A tyrosine on one of the target's helices lies between the two helices of the starting binder, touching both. The target is the crossover junction endodeoxyribonuclease RuvC from Actinomyces massiliensis, and the binder is a 63-residue minibinder. All complexes here are modelled, and the binding outcomes are predicted from them, not measured.

Target sequence: MSRRRLRVAGIDPSLTGTGVAVLTQGPEIVSEVLVRSRGRRTDTWPQRVGRVVSVAEQVSEQVQQTDLVVMEAPSYGHALEPGFYDRAMLTCAIAERLASPWLMVPPTVVKKWATGDGAAGKALVTARIRRFLPDAELKTSDVADAAAMALIGLSRLGGIEVVSKVRARLVDALQWPDPMSEALVGGEEPK

Starting binder: MDALEKFYDELERQIIKQLKKLKKERKKNGDGDEKEQRRIKRRIKTLLNILEFVRRRRRRRRR

Predicted complex (target, then binder):
């Protein structure tokens, strides 16, 4: 365990309601935010891009001073769906603004980590995440999904107790960012 | 940094793949179903806009 308080963010990108959760070891909720935006059917392309950038700026502000950011990856199996590309653009815009190490996690992995079932519904995911975070509000499934991603990241950094072999294997299989950055944050002592 | 460039590369690849699929669908459909032709044209335009969005951001990062 690090000598200082870890901060791990989870982000569930959505143009209408991006879930953001920041956790510390325990685990314990530090913040939960739903970043909302509203668009119109008549929005021009520049207006749509402006909305994407505005949401990304707000999300970036919520995850300042973090050790690690975990985002939900777009599911390319849905690449013909209209909303897929809005999410992908938003994910790009957020990632550009992140100062912390970060990775993307597939939705199926998030669900399987939370519930054991990669096809689990949002209600079950929320219920399982609440077991880790009994004092969290988890007002929406977007915030609950964000909390799940933050728990995955916190597990990687040793901020929660080992919970199962399945969960450990899911975490170990992910392509984590540069370990040297994490090691330095994790409390290397001055000489 | 490497992760973001990897993501942009994959996204750009997927957009180009979908554009190729839609071009084939358009050819196969010919002058047939007008509703389907309008759907295909709208999707192509959307993907071209998104491709430009991705490419613009990649260029800005290189500055």

That tyrosine is the target's Tyr85. The binder's first helix runs from the target's Trp102 past Cys92 and Tyr85 to a loop bearing Leu80, while its second covers the target's Trp45, Val49 and Met89.

The first mutant, R43T, replaces a second-helix arginine that rests on the target's Leu80 and hydrogen bonds to its backbone. Predicted binding is on par with the starting design, which is kept. Thr43 makes no lasting contact, but the binder's Leu22 now meets Leu80 and may offset the loss.

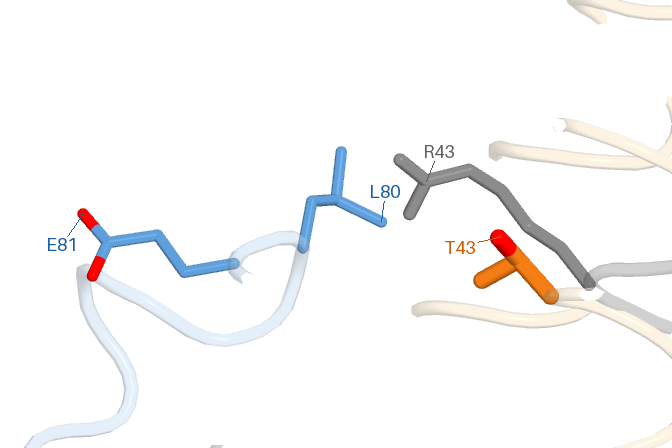
R43T near the target's Leu80 and Glu81, with the old side chain gray, the new one orange and target residues blue. In every panel, a dashed line is a polar contact in that particular model; only those that persist from model to model count as bonds in the text.

L4P and F53M come together. Leu4, in the first helix, touches the target's Ala95, Glu96 and Trp102, and Phe53, in the second, touches its Val49 and Met89. For this binder, the pair is predicted to hinder binding severely and is dropped. The model cannot place the complex reliably. Proline can disrupt a helix and methionine lacks the flat ring, so either could be responsible.

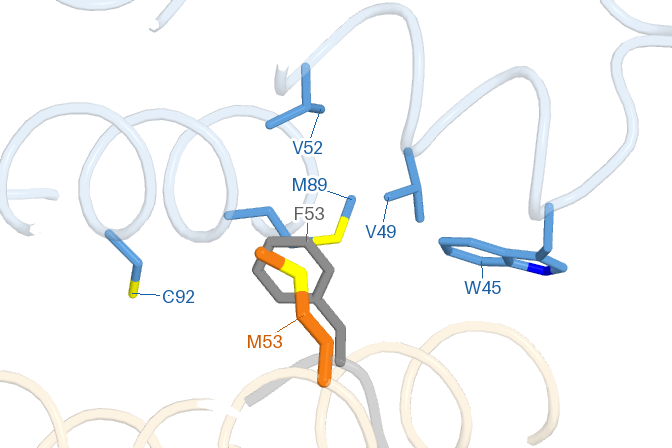
F53M with the target's Trp45, Val49 and Met89.

F53G alone removes the side chain lying against the target's Val49 and Met89. The substitution sharply reduces predicted affinity, and Phe53 stays. Again no trustworthy pose emerges. Glycine probably leaves this hydrophobic patch uncovered and loosens the helix.

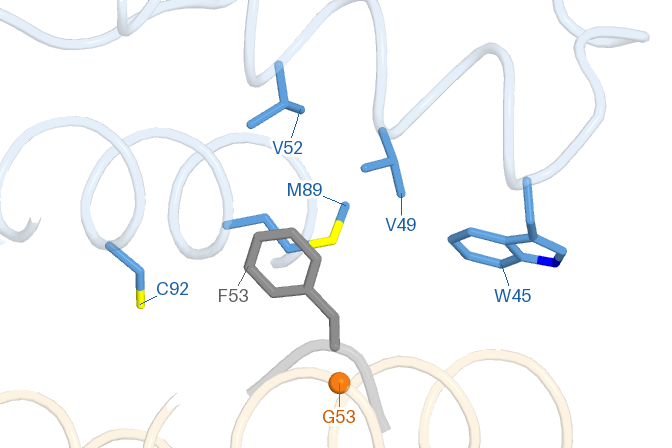
F53G beside the target's Val49, Met89 and Cys92.

A3Y enlarges an early first-helix alanine that touches only the target's Trp102. With this mutant, binding is expected to stay level, so it is not adopted. Tyr3 also reaches the target's Leu103 and Gln175 and hydrogen bonds to the backbone of Gln175 and Trp176. Those gains may be cancelled elsewhere: the binder's Leu4 and Tyr8 stop packing against the target's Glu96, and Arg43 loses its hydrogen bond.

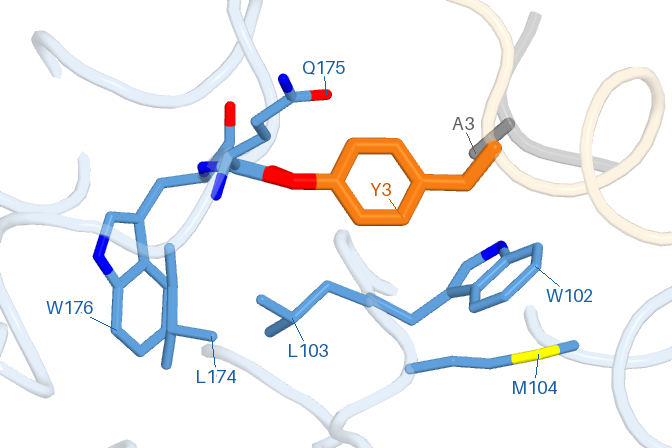
A3Y with the target's Trp102, Leu103, Gln175 and Trp176.

F53L puts an aliphatic side chain where the ring meets the target's Val49 and Met89. Its predicted binding is weaker than that of the starting design, which stands. With the pose uncertain, no new contacts can be described, but hydrophobicity alone seems insufficient here, and the ring's size or shape probably matters.

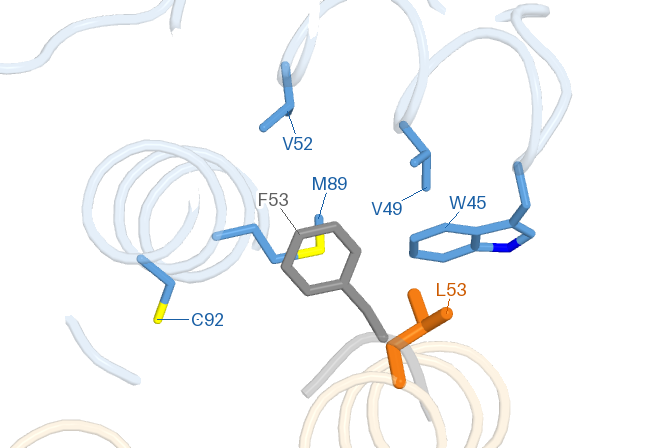
F53L near the target's Val49 and Met89.

Q18S shortens a first-helix glutamine that lies against the target's Ala79 and Leu80. The change is predicted to help binding, and the mutant becomes the best design so far. Ser18 trades those loop contacts for a hydrogen bond to the target's Tyr85, and the binder's Gln14 gains a backbone hydrogen bond to the same tyrosine. A small polar side chain may let the helix settle more snugly around it.

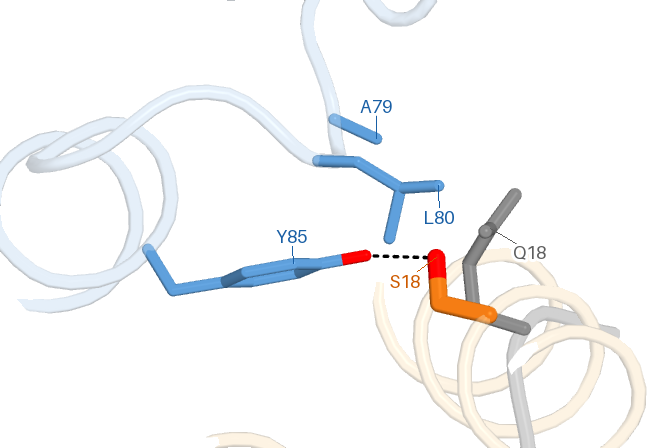
Q18S with the target's Ala79, Leu80 and Tyr85.

The next mutant combines A3R and I50V. Ala3 touches the target's Trp102, and Ile50, in the second helix, touches its Trp45, Tyr85 and Met89. The substitutions greatly enhance predicted affinity, and both are carried forward. Arg3 lies along the target's Trp102, Leu103 and Pro177 and hydrogen bonds to the backbone of Trp102, Gln175 and Trp176, while Val50 keeps the isoleucine's partners. Arginine's long, flexible chain and several hydrogen bond donors may suit this exposed backbone better than a rigid tyrosine does. Neither change is tested alone, however, so the gain belongs to the pair.

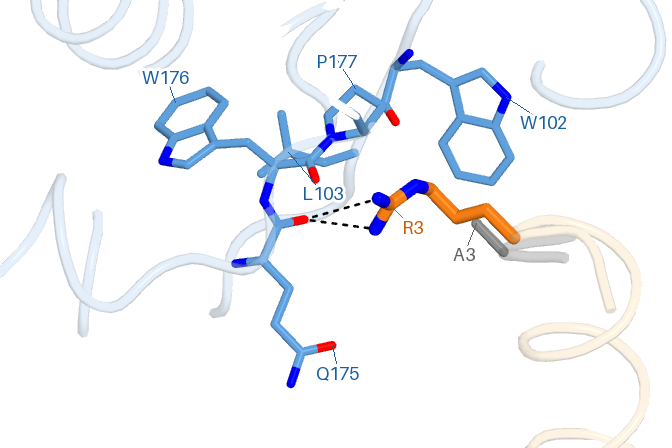
A3R among the target's Trp102, Leu103, Gln175, Trp176 and Pro177.

L22I and R43P alter two residues that touch the target's Leu80, one on each helix, with Arg43 also bonding to its backbone. Binding is expected to decrease relative to the best design so far, and both are discarded. Ile22 still meets Leu80, but Pro43 has no stable partner. The lost hydrogen bond or a proline-strained helix could be the cause, though isoleucine may contribute too.

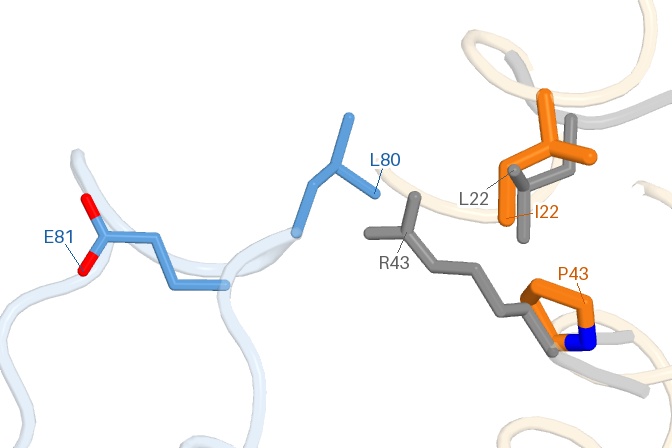
R43P and L22I near the target's Leu80 and Glu81.

R43V by itself replaces the arginine that holds the target's Leu80. This mutant is predicted to bind more weakly than the best design so far, so Arg43 remains. Val43 makes no lasting contact, the binder's Leu4 slips off the target's Ala95, and its Gln14 leaves Ala79. Threonine, of similar size, is tolerated in the starting design, so the cost may depend on background: Leu22 already touches Leu80 here and cannot supply a fresh contact in compensation.

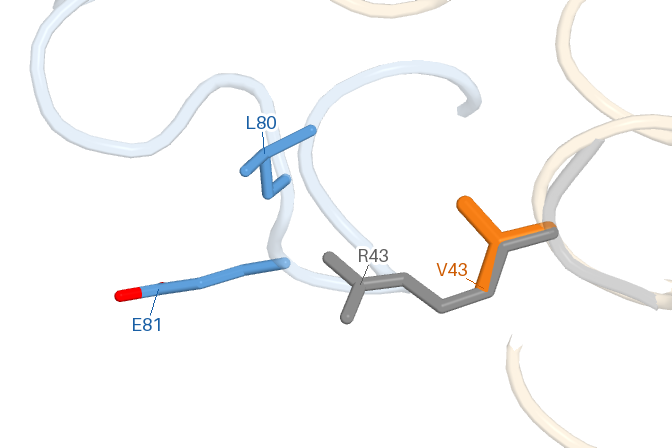
R43V beside the target's Leu80 and Glu81.

T46Y changes a second-helix threonine that only grazes the target's Trp45. In the model this helps binding, and Tyr46 joins the best design so far. Its ring sits against the target's Trp45 and Tyr85, and it hydrogen bonds to Asp86, including that residue's backbone. The binder's Ser18 gains packing with Tyr85 and its Lys21 with Leu80, while Arg43 stops packing against Leu80 and Val50 leaves Trp45. Tyrosine likely fits because this spot offers both aromatic neighbors for a ring and polar partners for a hydroxyl.

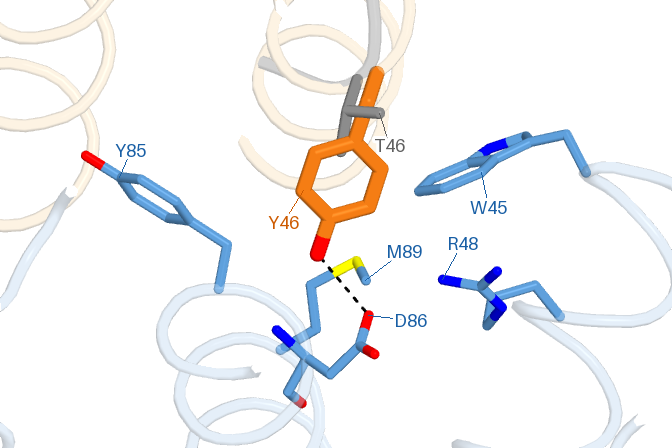
T46Y with the target's Trp45, Tyr85 and Asp86.

I15T makes a first-helix residue resting on the target's Tyr85 smaller and more polar. The substitution is neutral for predicted affinity and is not kept. Thr15 still touches the tyrosine, which suggests that a short branched side chain is enough.

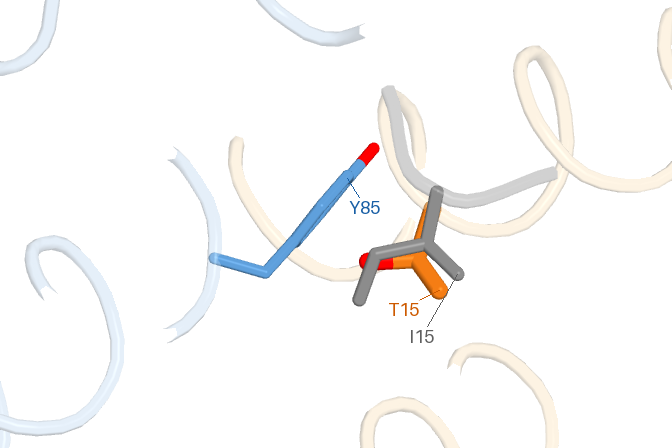
I15T next to the target's Tyr85.

R38K changes a second-helix arginine with no lasting target contact. Binding is expected to stay level with the best design so far, which is retained. Lys38 is likewise clear of the target and preserves the charge, so there is probably little for the interface to sense.

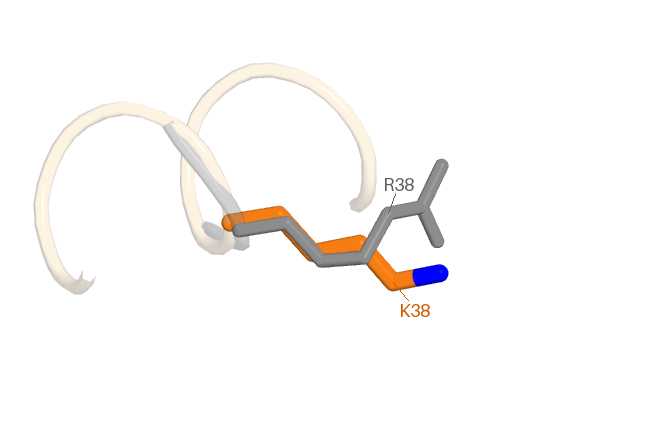
R38K, with no target residue close enough to be drawn.

E10Q removes the charge from a first-helix glutamate that now just brushes the target's Tyr76. Predicted binding matches that of the best design so far, and Glu10 stays. Gln10 makes the same faint contact, so this charge seems unimportant.

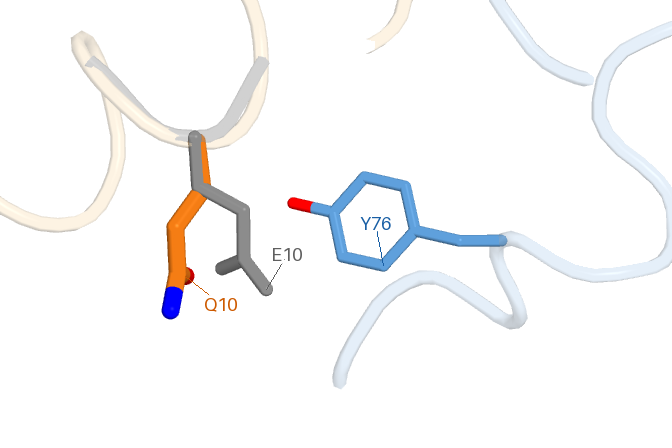
E10Q near the target's Tyr76.

E25R, in the first helix, comes with D31G, in the connecting loop. Neither original residue consistently touches the target. The pair is computed to be binding-neutral and is not adopted. Arg25 only skims the target's Leu80 and Gly31 stays away, so both are probably too peripheral to matter much.

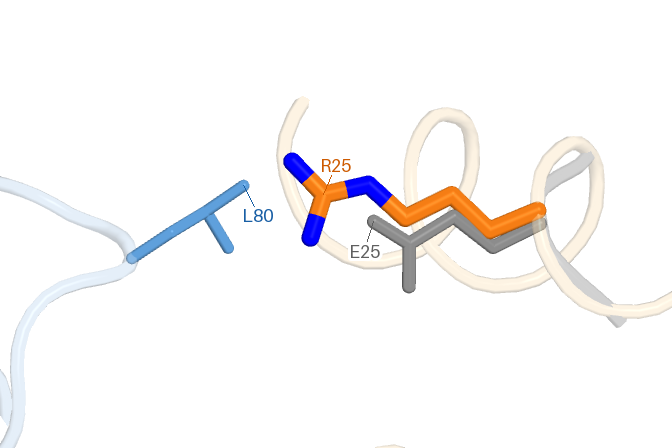
E25R near the target's Leu80.

L4F and Q14K both lie in the first helix. Leu4 touches the target's Ala95, Glu96 and Trp102, while Gln14 touches its Tyr76 and Ala79 and has a backbone hydrogen bond with Tyr85. The substitutions greatly reduce predicted affinity and are dropped. Phe4 keeps the same partners, and Lys14 loses only Ala79, but the binder's Tyr8 no longer packs against Glu96, nor Ser18 against Tyr85. A bulkier residue 4 may displace the helix, although these modest losses do not fully explain the drop, and the two changes cannot be separated.

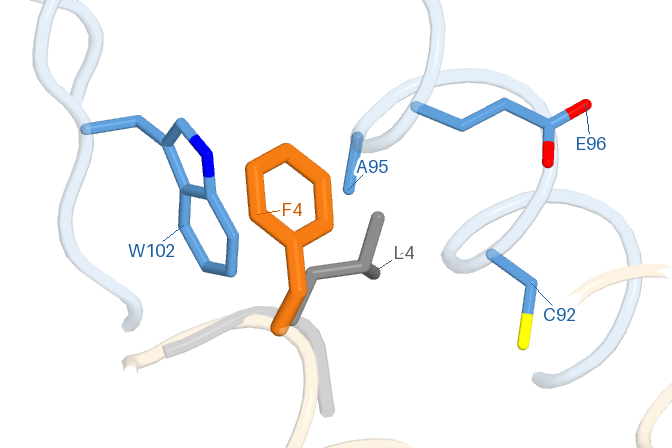
L4F with the target's Ala95, Glu96 and Trp102.

L4K and V50F put a charge where leucine meets the target's Ala95, Glu96 and Trp102, and a ring where valine meets its Tyr85 and Met89. Binding is expected to fall far below the best design so far, and neither is kept. Lys4 touches Ala95 and Trp102 and hydrogen bonds to the target's backbone at Ala95, Glu96 and Leu98. Phe50 adds the target's Ala88, and the binder's Leu11 and Phe53 reach Cys92. However, the binder's Tyr8 loses both its hydrogen bond and its packing with Glu96, and Arg3 leaves Leu103. The cost of partly burying lysine, or crowding by phenylalanine, could outweigh the added contacts.

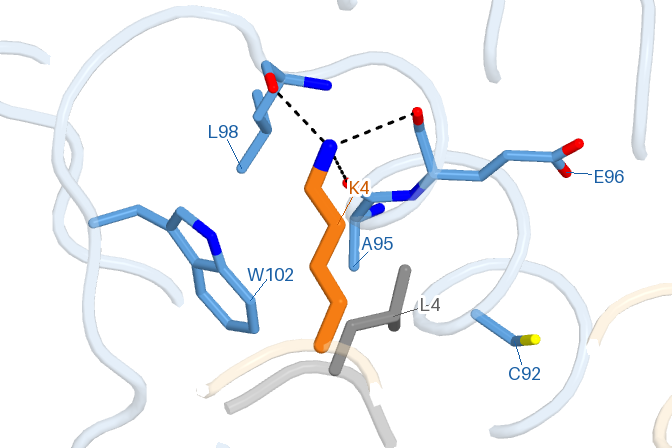
L4K with the target's Ala95, Glu96, Leu98 and Trp102.

The best design overall carries A3R, Q18S, T46Y and I50V. Its interface is modelled with confidence, and its predicted binding is far stronger than that of the starting design.

Final binder: MDRLEKFYDELERQIIKSLKKLKKERKKNGDGDEKEQRRIKRRIKYLLNVLEFVRRRRRRRRR

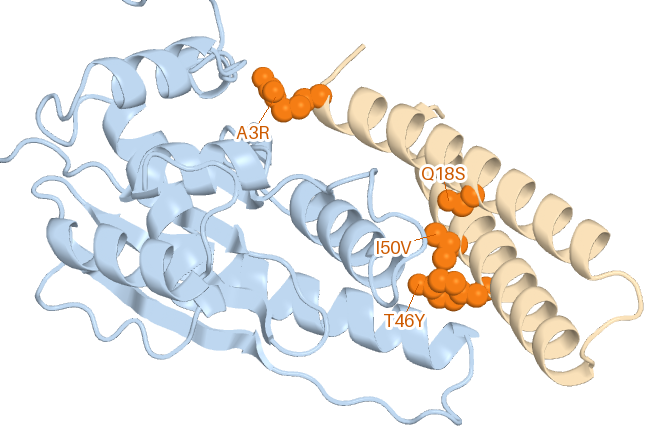
The final complex, with the target pale blue, the binder pale orange and side chains that differ from the start as orange spheres.

The predictions favor a binder that surrounds the target's Tyr85, with hydrophobic side chains at binder positions 11, 47 and 50, isoleucine or threonine at 15, a small hydrogen-bonding serine at 18, and a tyrosine at 46 that also reaches Trp45 and Asp86. They favor phenylalanine at 53 over the target's Val49 and Met89, and arginine at 3 along its Trp102 and Gln175 backbone, the latter in combination with Val50. Arginine at 43 is worth keeping for its bond to Leu80. The binder's Phe7, Tyr8 and Arg57 are never varied, but in the model Phe7 covers a nonpolar patch around Cys92 and Met104, while Tyr8 hydrogen bonds to Glu96 and Arg57 forms a salt bridge with it.

The predictions argue against shrinking residue 53 or putting valine at 43. Proline in either helix, replacements for Leu4, lysine at 14 and a ring at 50 also look risky, though each appears only in a double mutant. The changes tried at peripheral positions 10, 25, 31 and 38 offer no predicted gain.